# Building a binder around a tryptophan on eL31

A tryptophan on one of its helices is the landmark of this site on eL31, a protein of the large ribosomal subunit, here from Boreoeutheria. Around it lie a few other nonpolar side chains, several basic ones and an acidic loop. Our binder is a 90-residue minibinder that meets this surface with two helices. Every structure and outcome below is computed, and none comes from a measurement.

Target sequence: MAPAKKGGEKKKGRSAINEVVTREYTINIHKCIHGVGFQKRAPRALKEIRKFAMKEMGTPDVRMDTRLNKAVWAKGIRNVPYRIRVRLSRKHNEDEDSPNKLYMLVTYVPVTTFKNLQTVNVDEN

Starting binder: GNHKKKKKKKRKKYKRLAKEIMKLLKILEILERMEEIVKRKKKKYKKMEESGEDPEYAKRIIEILKRMLRIIYRAIRKVRKRQDEVLDQF

Modelled complex:
């Protein structure tokens, strides 16, 4: 039996839904593509990153940066990175024609090592 | 045999789809660069308007830049939609 509310403040993001927020995550790609056919690995990795971003930040409008796409496709369709460091930024949508006021930008963070990298909040202007 | 022919056809399909993804990424990169340039110019003219030096001229230029951004945003949406459609074909 789980408590109805543990501390009350562990609930993600609802009170901050209009807030510009940036967080960095390390995504475990090999876990997401386990058992996937070799000819579909890079496309599946991108789909799973998008799905993770939607789930984590609750915004349906998720945009994958071109540098992130290039990083996943860099070694072809089969050889995807085992892990990737990404930055999820919820931003105000400047496109007045868009039905969504906010969108999620997923960008690539180049790192030399993944050792001791944690999920962190990043301050933005 | 039939097995080899079928496998070769699938590899050709995946190579064609991957090439299309790379082409769309190049187009998107250009559009995003254009967006950045127009946004930077819009910011400059907004500062000119706020400084009070010839604010009517600045307003006219800002309006033109807003229309350019609308066109660029529409193009970006089309390219991203096409990328998703291609990814679904894998």
């Amino acid at each position: 039996m789980a408590p109805a509310k543990k501390g009350g403040e562990k609930k993600k993001g609802r009170s901050a839904i209009n807030e510009v927020v940036t967080r960095e995550y390390t995504i475990n790609i090999h876990k997401c593509i386990h058992g996937v056919g070799f000819q579909k690995r890079a496309p599946r990795a991108l789909k799973e990153i998008r799905k993770f971003a939607m789930k984590e930040m609750g915004t349906p409008d998720v945009r994958m940066d071109t540098r992130l796409n290039k990083a996943v496709w860099a070694k072809g369709i089969r050889n995807v990175p085992y892990r990737i460091r990404v930055r999820l930024s919820r931003k105000h949508n400047e496109d007045e024609d868009s039905p969504n006021k906010l969108y999620m930008l997923v960008t690539y963070v180049p790192v030399t090592t993944f050792k001791n990298l944690q999920t962190v909040n990043v301050d933005e202007n | 045999g039939n097995h080899k022919k079928k496998k070769k056809k699938k590899r050709k399909k995946y190579k064609r789809l991957a090439k299309e993804i790379m082409k769309l990424l190049k187009i998107l990169e250009i559009l995003e660069r254009m967006e950045e340039i127009v946004k930077r110019k819009k910011k400059k003219y907004k500062k000119m308007e706020e400084s009070g030096e010839d604010p009517e001229y600045a307003k006219r230029i800002i309006e033109i830049l807003k229309r350019m951004l609308r066109i660029i945003y529409r193009a970006i949406r089309k390219v991203r939609k096409r990328q998703d459609e291609v990814l679904d074909q894998f």

Each candidate alters the best design so far, and all changes are to the binder. Some residue numbers occur in both chains: W73, for instance, is the target's tryptophan, while Y73 belongs to the binder.

## The first helix and its neighbors

We begin with L to E at position 28. With this change, the binder is predicted to underperform the starting design. The leucine, on the first helix, rests against the target's T66, whereas the glutamate only grazes the target's V62, and the binder shifts. New contacts form, including a salt bridge from binder E35 to target R63, but binder E29 and K39 lose their bridges to target K70 and E94. A charge seems a poor substitute for this nonpolar contact.

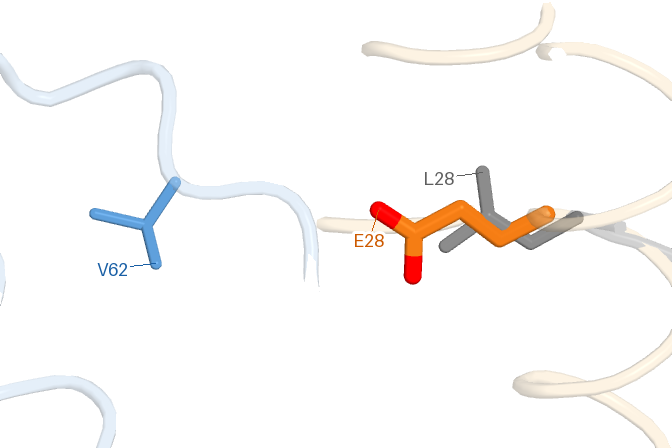
L to E at position 28 near target V62, with the old binder laid onto the new pose, the old side chain in gray, the new one in orange and target residues in blue. The close-ups each come from a single predicted structure, whose polar contacts are dashed; the text counts only contacts that most of the models share.

The next candidate combines I to F at position 21, E to D at 32, R to K at 80 and D to E at 84. For predicted binding, the set is about neutral, and it is not kept. The isoleucine touches target W73, and the larger phenylalanine also reaches L46 and N69. The other swaps preserve charge: D32 just brushes target T66 where E32 sat near the like-charged D65, K80 stays beside target R63, and E84 keeps the salt bridge to target R50.

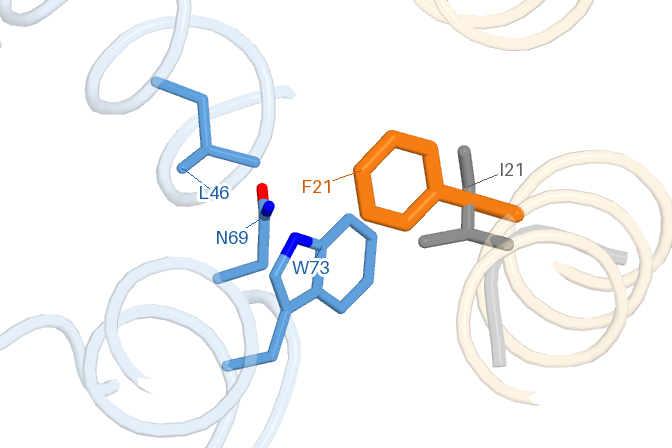
I to F at position 21, with target L46, N69 and W73.

## The second helix and the tail

Against the starting design, R to F at position 70 loses on predicted affinity. The arginine, on the second helix, lies against D97 in the target's acidic loop. The variant cannot be placed reliably, so its contacts are unknown, but a neutral ring is plausibly a worse neighbor for those carboxylates than a positive charge.

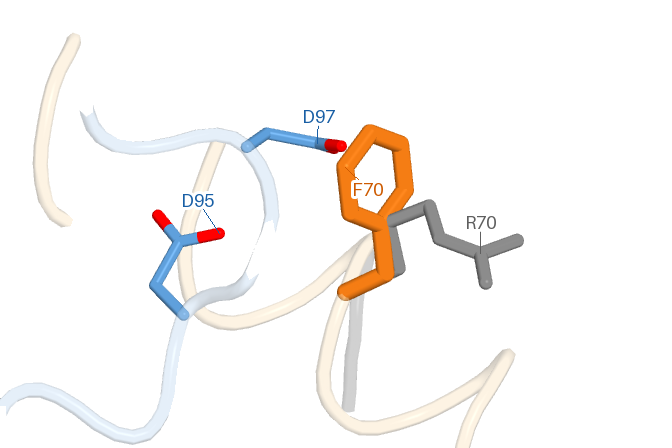
R to F at position 70, with the variant laid onto the earlier pose beside target D95 and D97.

With F to H at position 90, predicted binding suffers badly. This phenylalanine ends the binder's chain and nestles against target P43, W73 and I77, all nonpolar. The histidine version has no dependable modelled position. Its smaller, more polar ring is probably a poor match for that greasy patch.

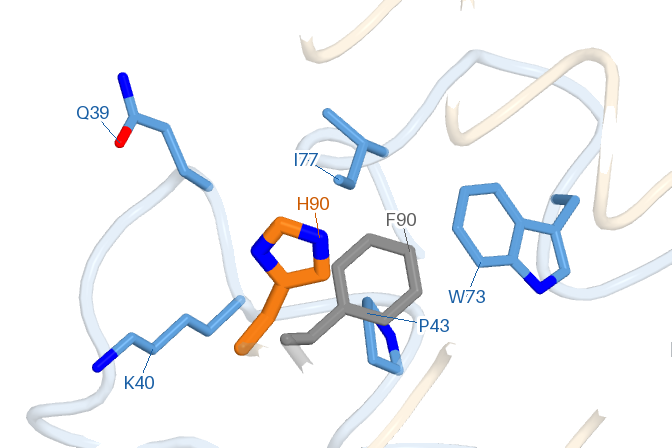
F to H at position 90, with target Q39, K40, P43, W73 and I77.

## Leucines on both helices

A binder carrying L to Q at position 25 is expected to fall short of the starting design. The leucine, on the first helix, leans on target T66 and N69, and with glutamine the binding arrangement becomes uncertain. Although both partners are polar, the leucine may be covering their carbon atoms in a way an amide does less well.

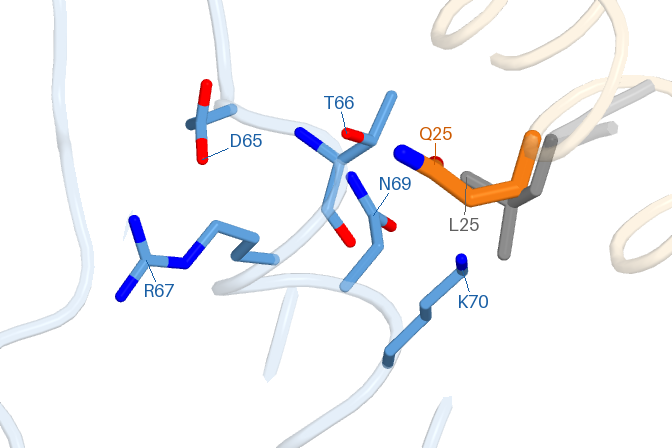
L to Q at position 25, with the variant laid onto the earlier pose near target D65, T66, R67, N69 and K70.

As far as predicted binding goes, L to F at position 87 is detrimental. Near the end of the second helix, L87 touches target P43 and has a backbone hydrogen bond with target K47. No trustworthy placement emerges for the variant. Since both side chains are hydrophobic, size or shape is the likelier problem.

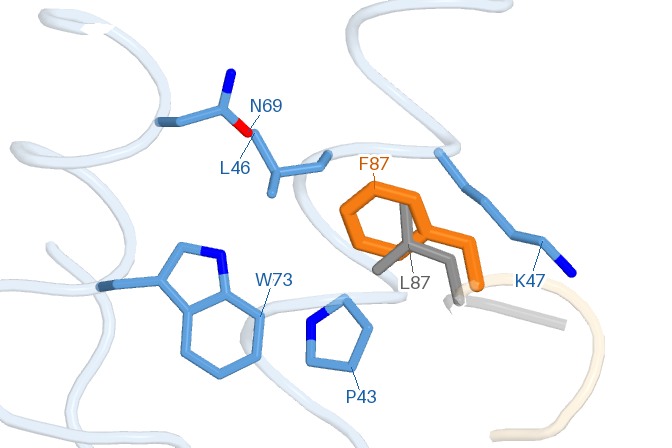
L to F at position 87, with target P43, L46, K47, N69 and W73.

Now take L to T at position 25, R to H at 77, R to D at 80 and L to D at 87 together. This variant loses heavily on predicted affinity, and its position on the target is unresolved. It makes two nonpolar contacts polar and removes the arginine that pairs with target D95. An aspartate at 80 might suit target R63, but any such benefit is hidden, and no single change can be blamed.

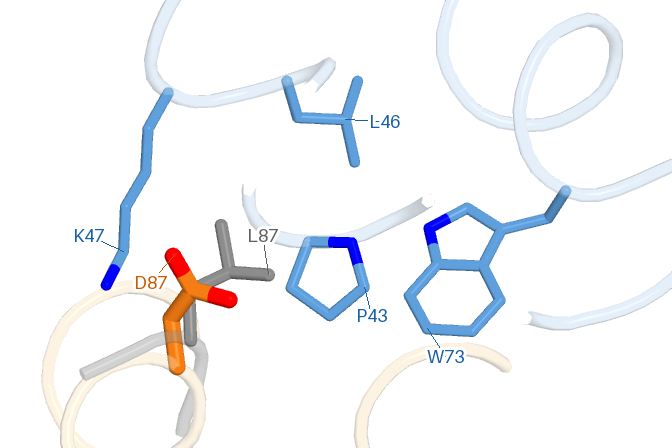
L to D at position 87, with the variant laid onto the earlier pose by target P43, L46, K47 and W73.

## Around the tryptophan

With A to Y at position 18, predicted binding improves. The alanine, on the first helix, offers target W73 only a methyl group. Tyrosine keeps that contact and extends to G76 and I77 in the adjoining target loop, while binder L87 also comes to touch W73. The ring appears to cover surface that alanine leaves open. This becomes the best design so far, and as modelled, its Y18 also hydrogen bonds to the backbone of W73.

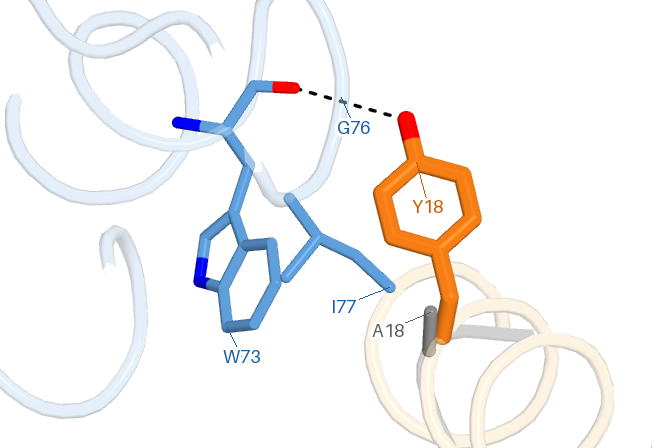
A to Y at position 18, with target W73, G76 and I77.

Add Q to Y at position 83, and the binder is predicted to outbind the best design so far. The glutamine, on the second helix, has no consistent partner. Tyrosine lies against target N69 and hydrogen bonds to both N69 and W73, probably because its rigid ring carries a hydroxyl within their reach. This change joins Y18 in the design carried forward.

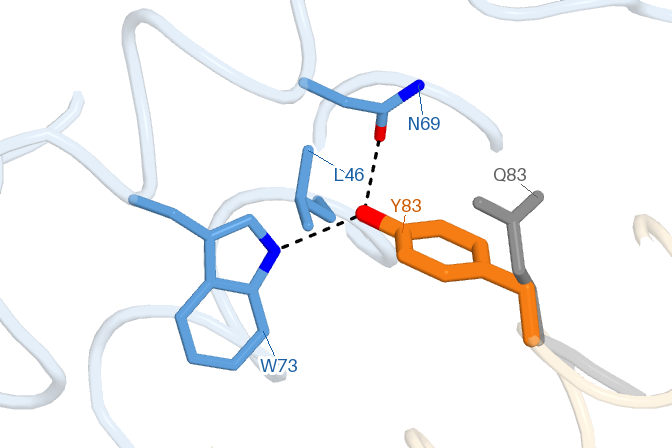
Q to Y at position 83, with target L46, N69 and W73.

The next set is E to D at position 32, R to K at 70, Y to F at 83 and F to Q at 90. For predicted binding it is highly detrimental, and the complex cannot be modelled with confidence. Before these changes, E32 hydrogen bonds to target T66 and R70 forms a salt bridge with target D97. Both side chains get shorter, while 83 loses its hydroxyl and 90 its ring. The result echoes the histidine at 90, though all four changes may contribute.

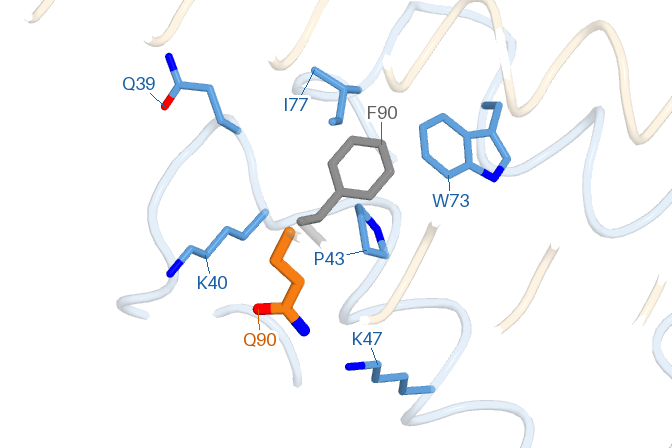
F to Q at position 90, with target Q39, K40, P43, K47, W73 and I77.

Against the best design so far, I to R at position 21 loses on predicted affinity. Arginine still touches target W73, as isoleucine does, but its neighbors are disturbed. Binder Y18 loses its backbone hydrogen bond to W73 and its contact with target G76, and binder M22 leaves W73. Binder L25 and E29 gain contact with target T66, apparently too little to compensate.

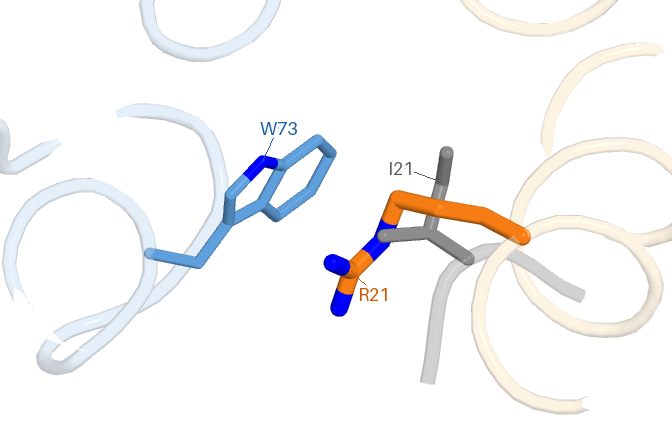
I to R at position 21, with target W73.

## The acidic loop and other sites

With Y to F at binder position 73, predicted binding is essentially unaffected. Either ring lies along target E94 and D95, which suggests the hydroxyl adds little. Binder M22 slips off target W73 at no evident cost. The change is not adopted from this candidate.

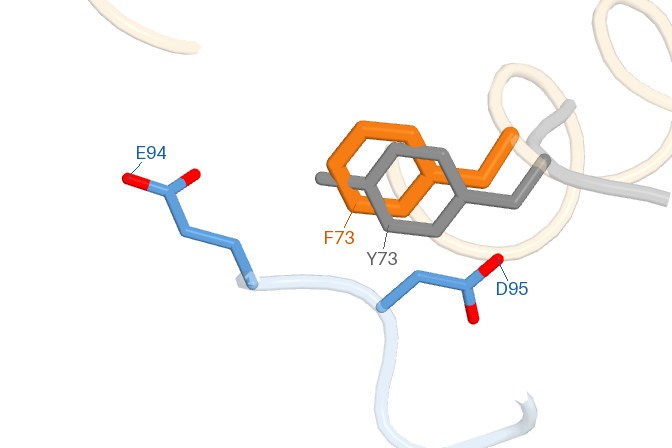
Y to F at binder position 73, with target E94 and D95.

A binder with I to M at position 21, Y to R at 73, D to Y at 84 and F to Y at 90 is expected to underperform the best design so far. M21 still meets target W73, and R73 adds a salt bridge to target E94. Y84 trades its bridge to target R50 for contact with R50 and M64, plus hydrogen bonds to the backbone of V62 and M64. Y90 keeps the nonpolar patch and adds a backbone hydrogen bond with target K40.

Meanwhile, binder Y18 loses its hydrogen bond to target W73 and its contacts with G76 and I77. That loss or the missing R50 bridge may outweigh the gains, but the changes cannot be separated.

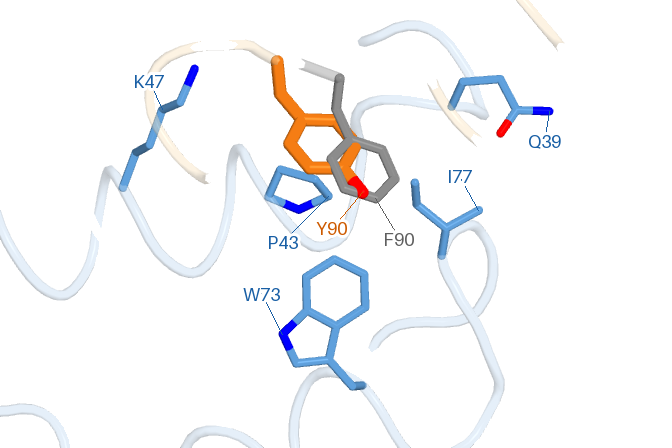
F to Y at position 90, with target Q39, P43, K47, W73 and I77.

Next come R to K at position 11, K to Y at 13, Y to F at 73 and L to V at 87. For predicted binding the combination is beneficial, and all four are carried forward. Position 11 only skims target Q39 either way, and 13 has no steady partner. F73 keeps target D95 but not E94, and V87 keeps target P43 and L46 but not W73. Binder M22 and R80 also lose touch with target W73 and R63, respectively. These contacts do not explain the gain. Phenylalanine at 73 was neutral alone, and the other changes are not isolated.

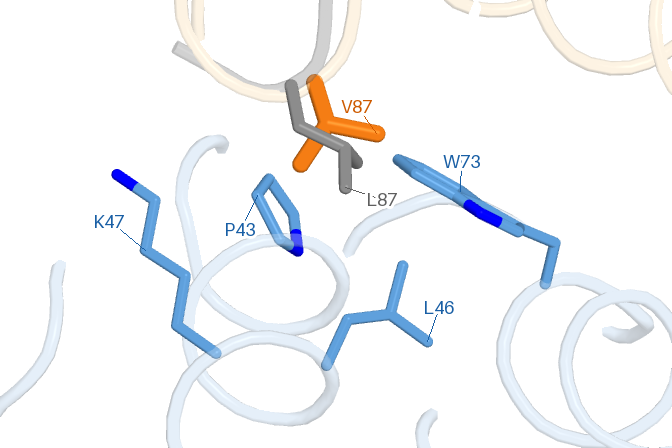
L to V at position 87, with target P43, L46, K47 and W73.

## Back along the first helix

Against this new best design so far, K to H at binder position 43 roughly ties on predicted affinity. Neither side chain makes lasting contact with the target, which probably explains the indifference. The lysine stays.

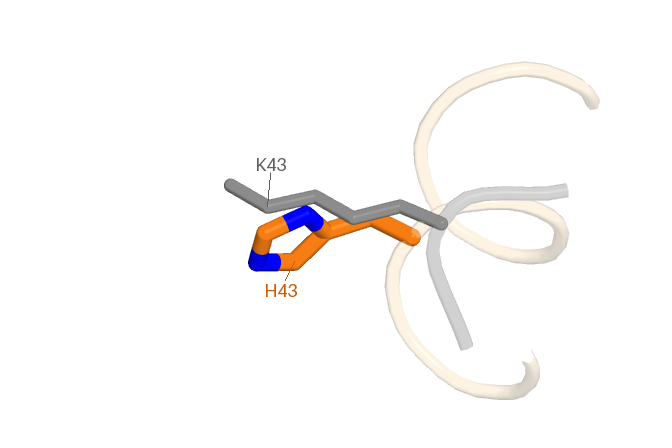
K to H at binder position 43, with no target residue close enough to be drawn.

With I to L at position 21, predicted binding suffers severely. Both isomers touch target W73, and binder M22 and R80 even regain contact with target W73 and R63, respectively. The contacts give no clear reason for so large a drop.

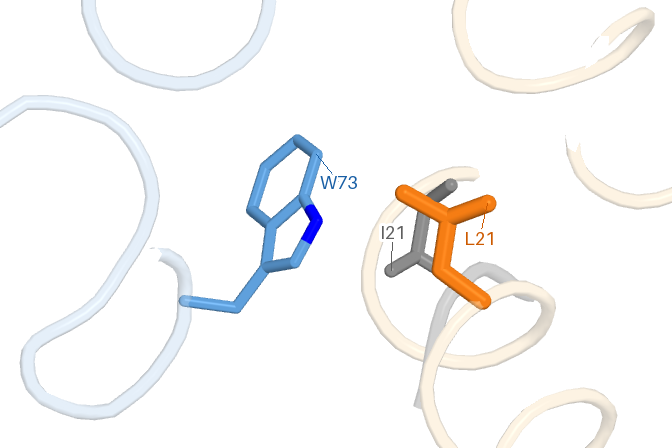
I to L at position 21, with target W73.

With I to V at position 21, the binder is expected to track the best design so far closely, and isoleucine is retained. Valine keeps the contact with target W73. Like isoleucine, it branches right next to the backbone, which may help it fit. That cannot be a strict rule, since phenylalanine was tolerated in an earlier combination.

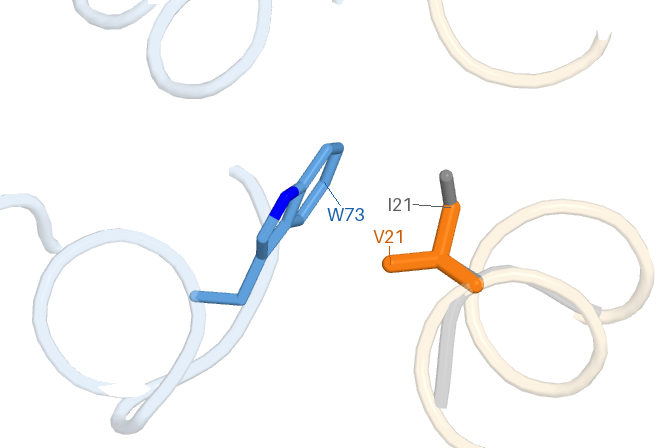
I to V at position 21, with target W73.

## What the target wants

The best design overall carries K11, Y13, Y18, F73, Y83 and V87. It is predicted to bind far better than the starting design, with a confidently modelled interface.

Final binder: GNHKKKKKKKKKYYKRLYKEIMKLLKILEILERMEEIVKRKKKKYKKMEESGEDPEYAKRIIEILKRMLRIIFRAIRKVRKRYDEVVDQF

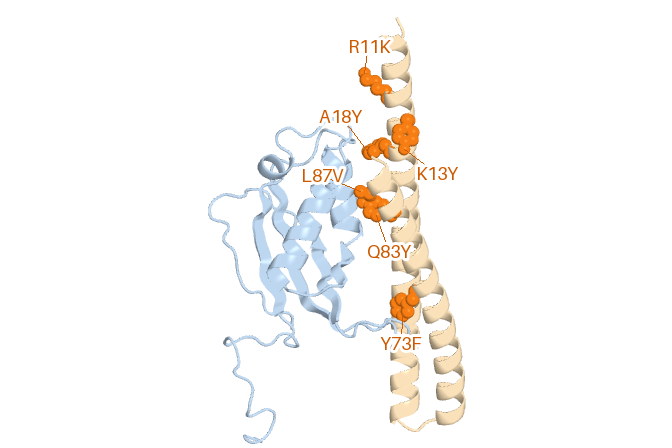
The whole final complex, with the target in pale blue, the binder in pale orange and side chains that differ from the start as orange spheres.

The predictions favor surrounding target W73 with well-fitted rings. Tyrosine at binder position 18 covers W73, G76 and I77, tyrosine at 83 hydrogen bonds to N69 and W73, and phenylalanine at 90 fills the patch of P43, W73 and I77. Between these, they favor isoleucine or valine at 21, leucine at 25 and 28, and valine or leucine at 87.

Complementary charges line the edges of the modelled interface. Binder E29, D84 and D88 pair with target K70, R50 and K47, while binder K39 and R77 pair with target E94 and D95. Most of these pairs are not tested singly. Arginine is preferred over phenylalanine at binder position 70, and either tyrosine or phenylalanine serves at binder position 73.

The predictions argue against glutamate at 28, glutamine at 25, histidine at 90, phenylalanine at 87, and arginine or leucine at 21. They also favor protecting the contacts of Y18, since both candidates that disturb them are predicted to bind less well despite new contacts elsewhere.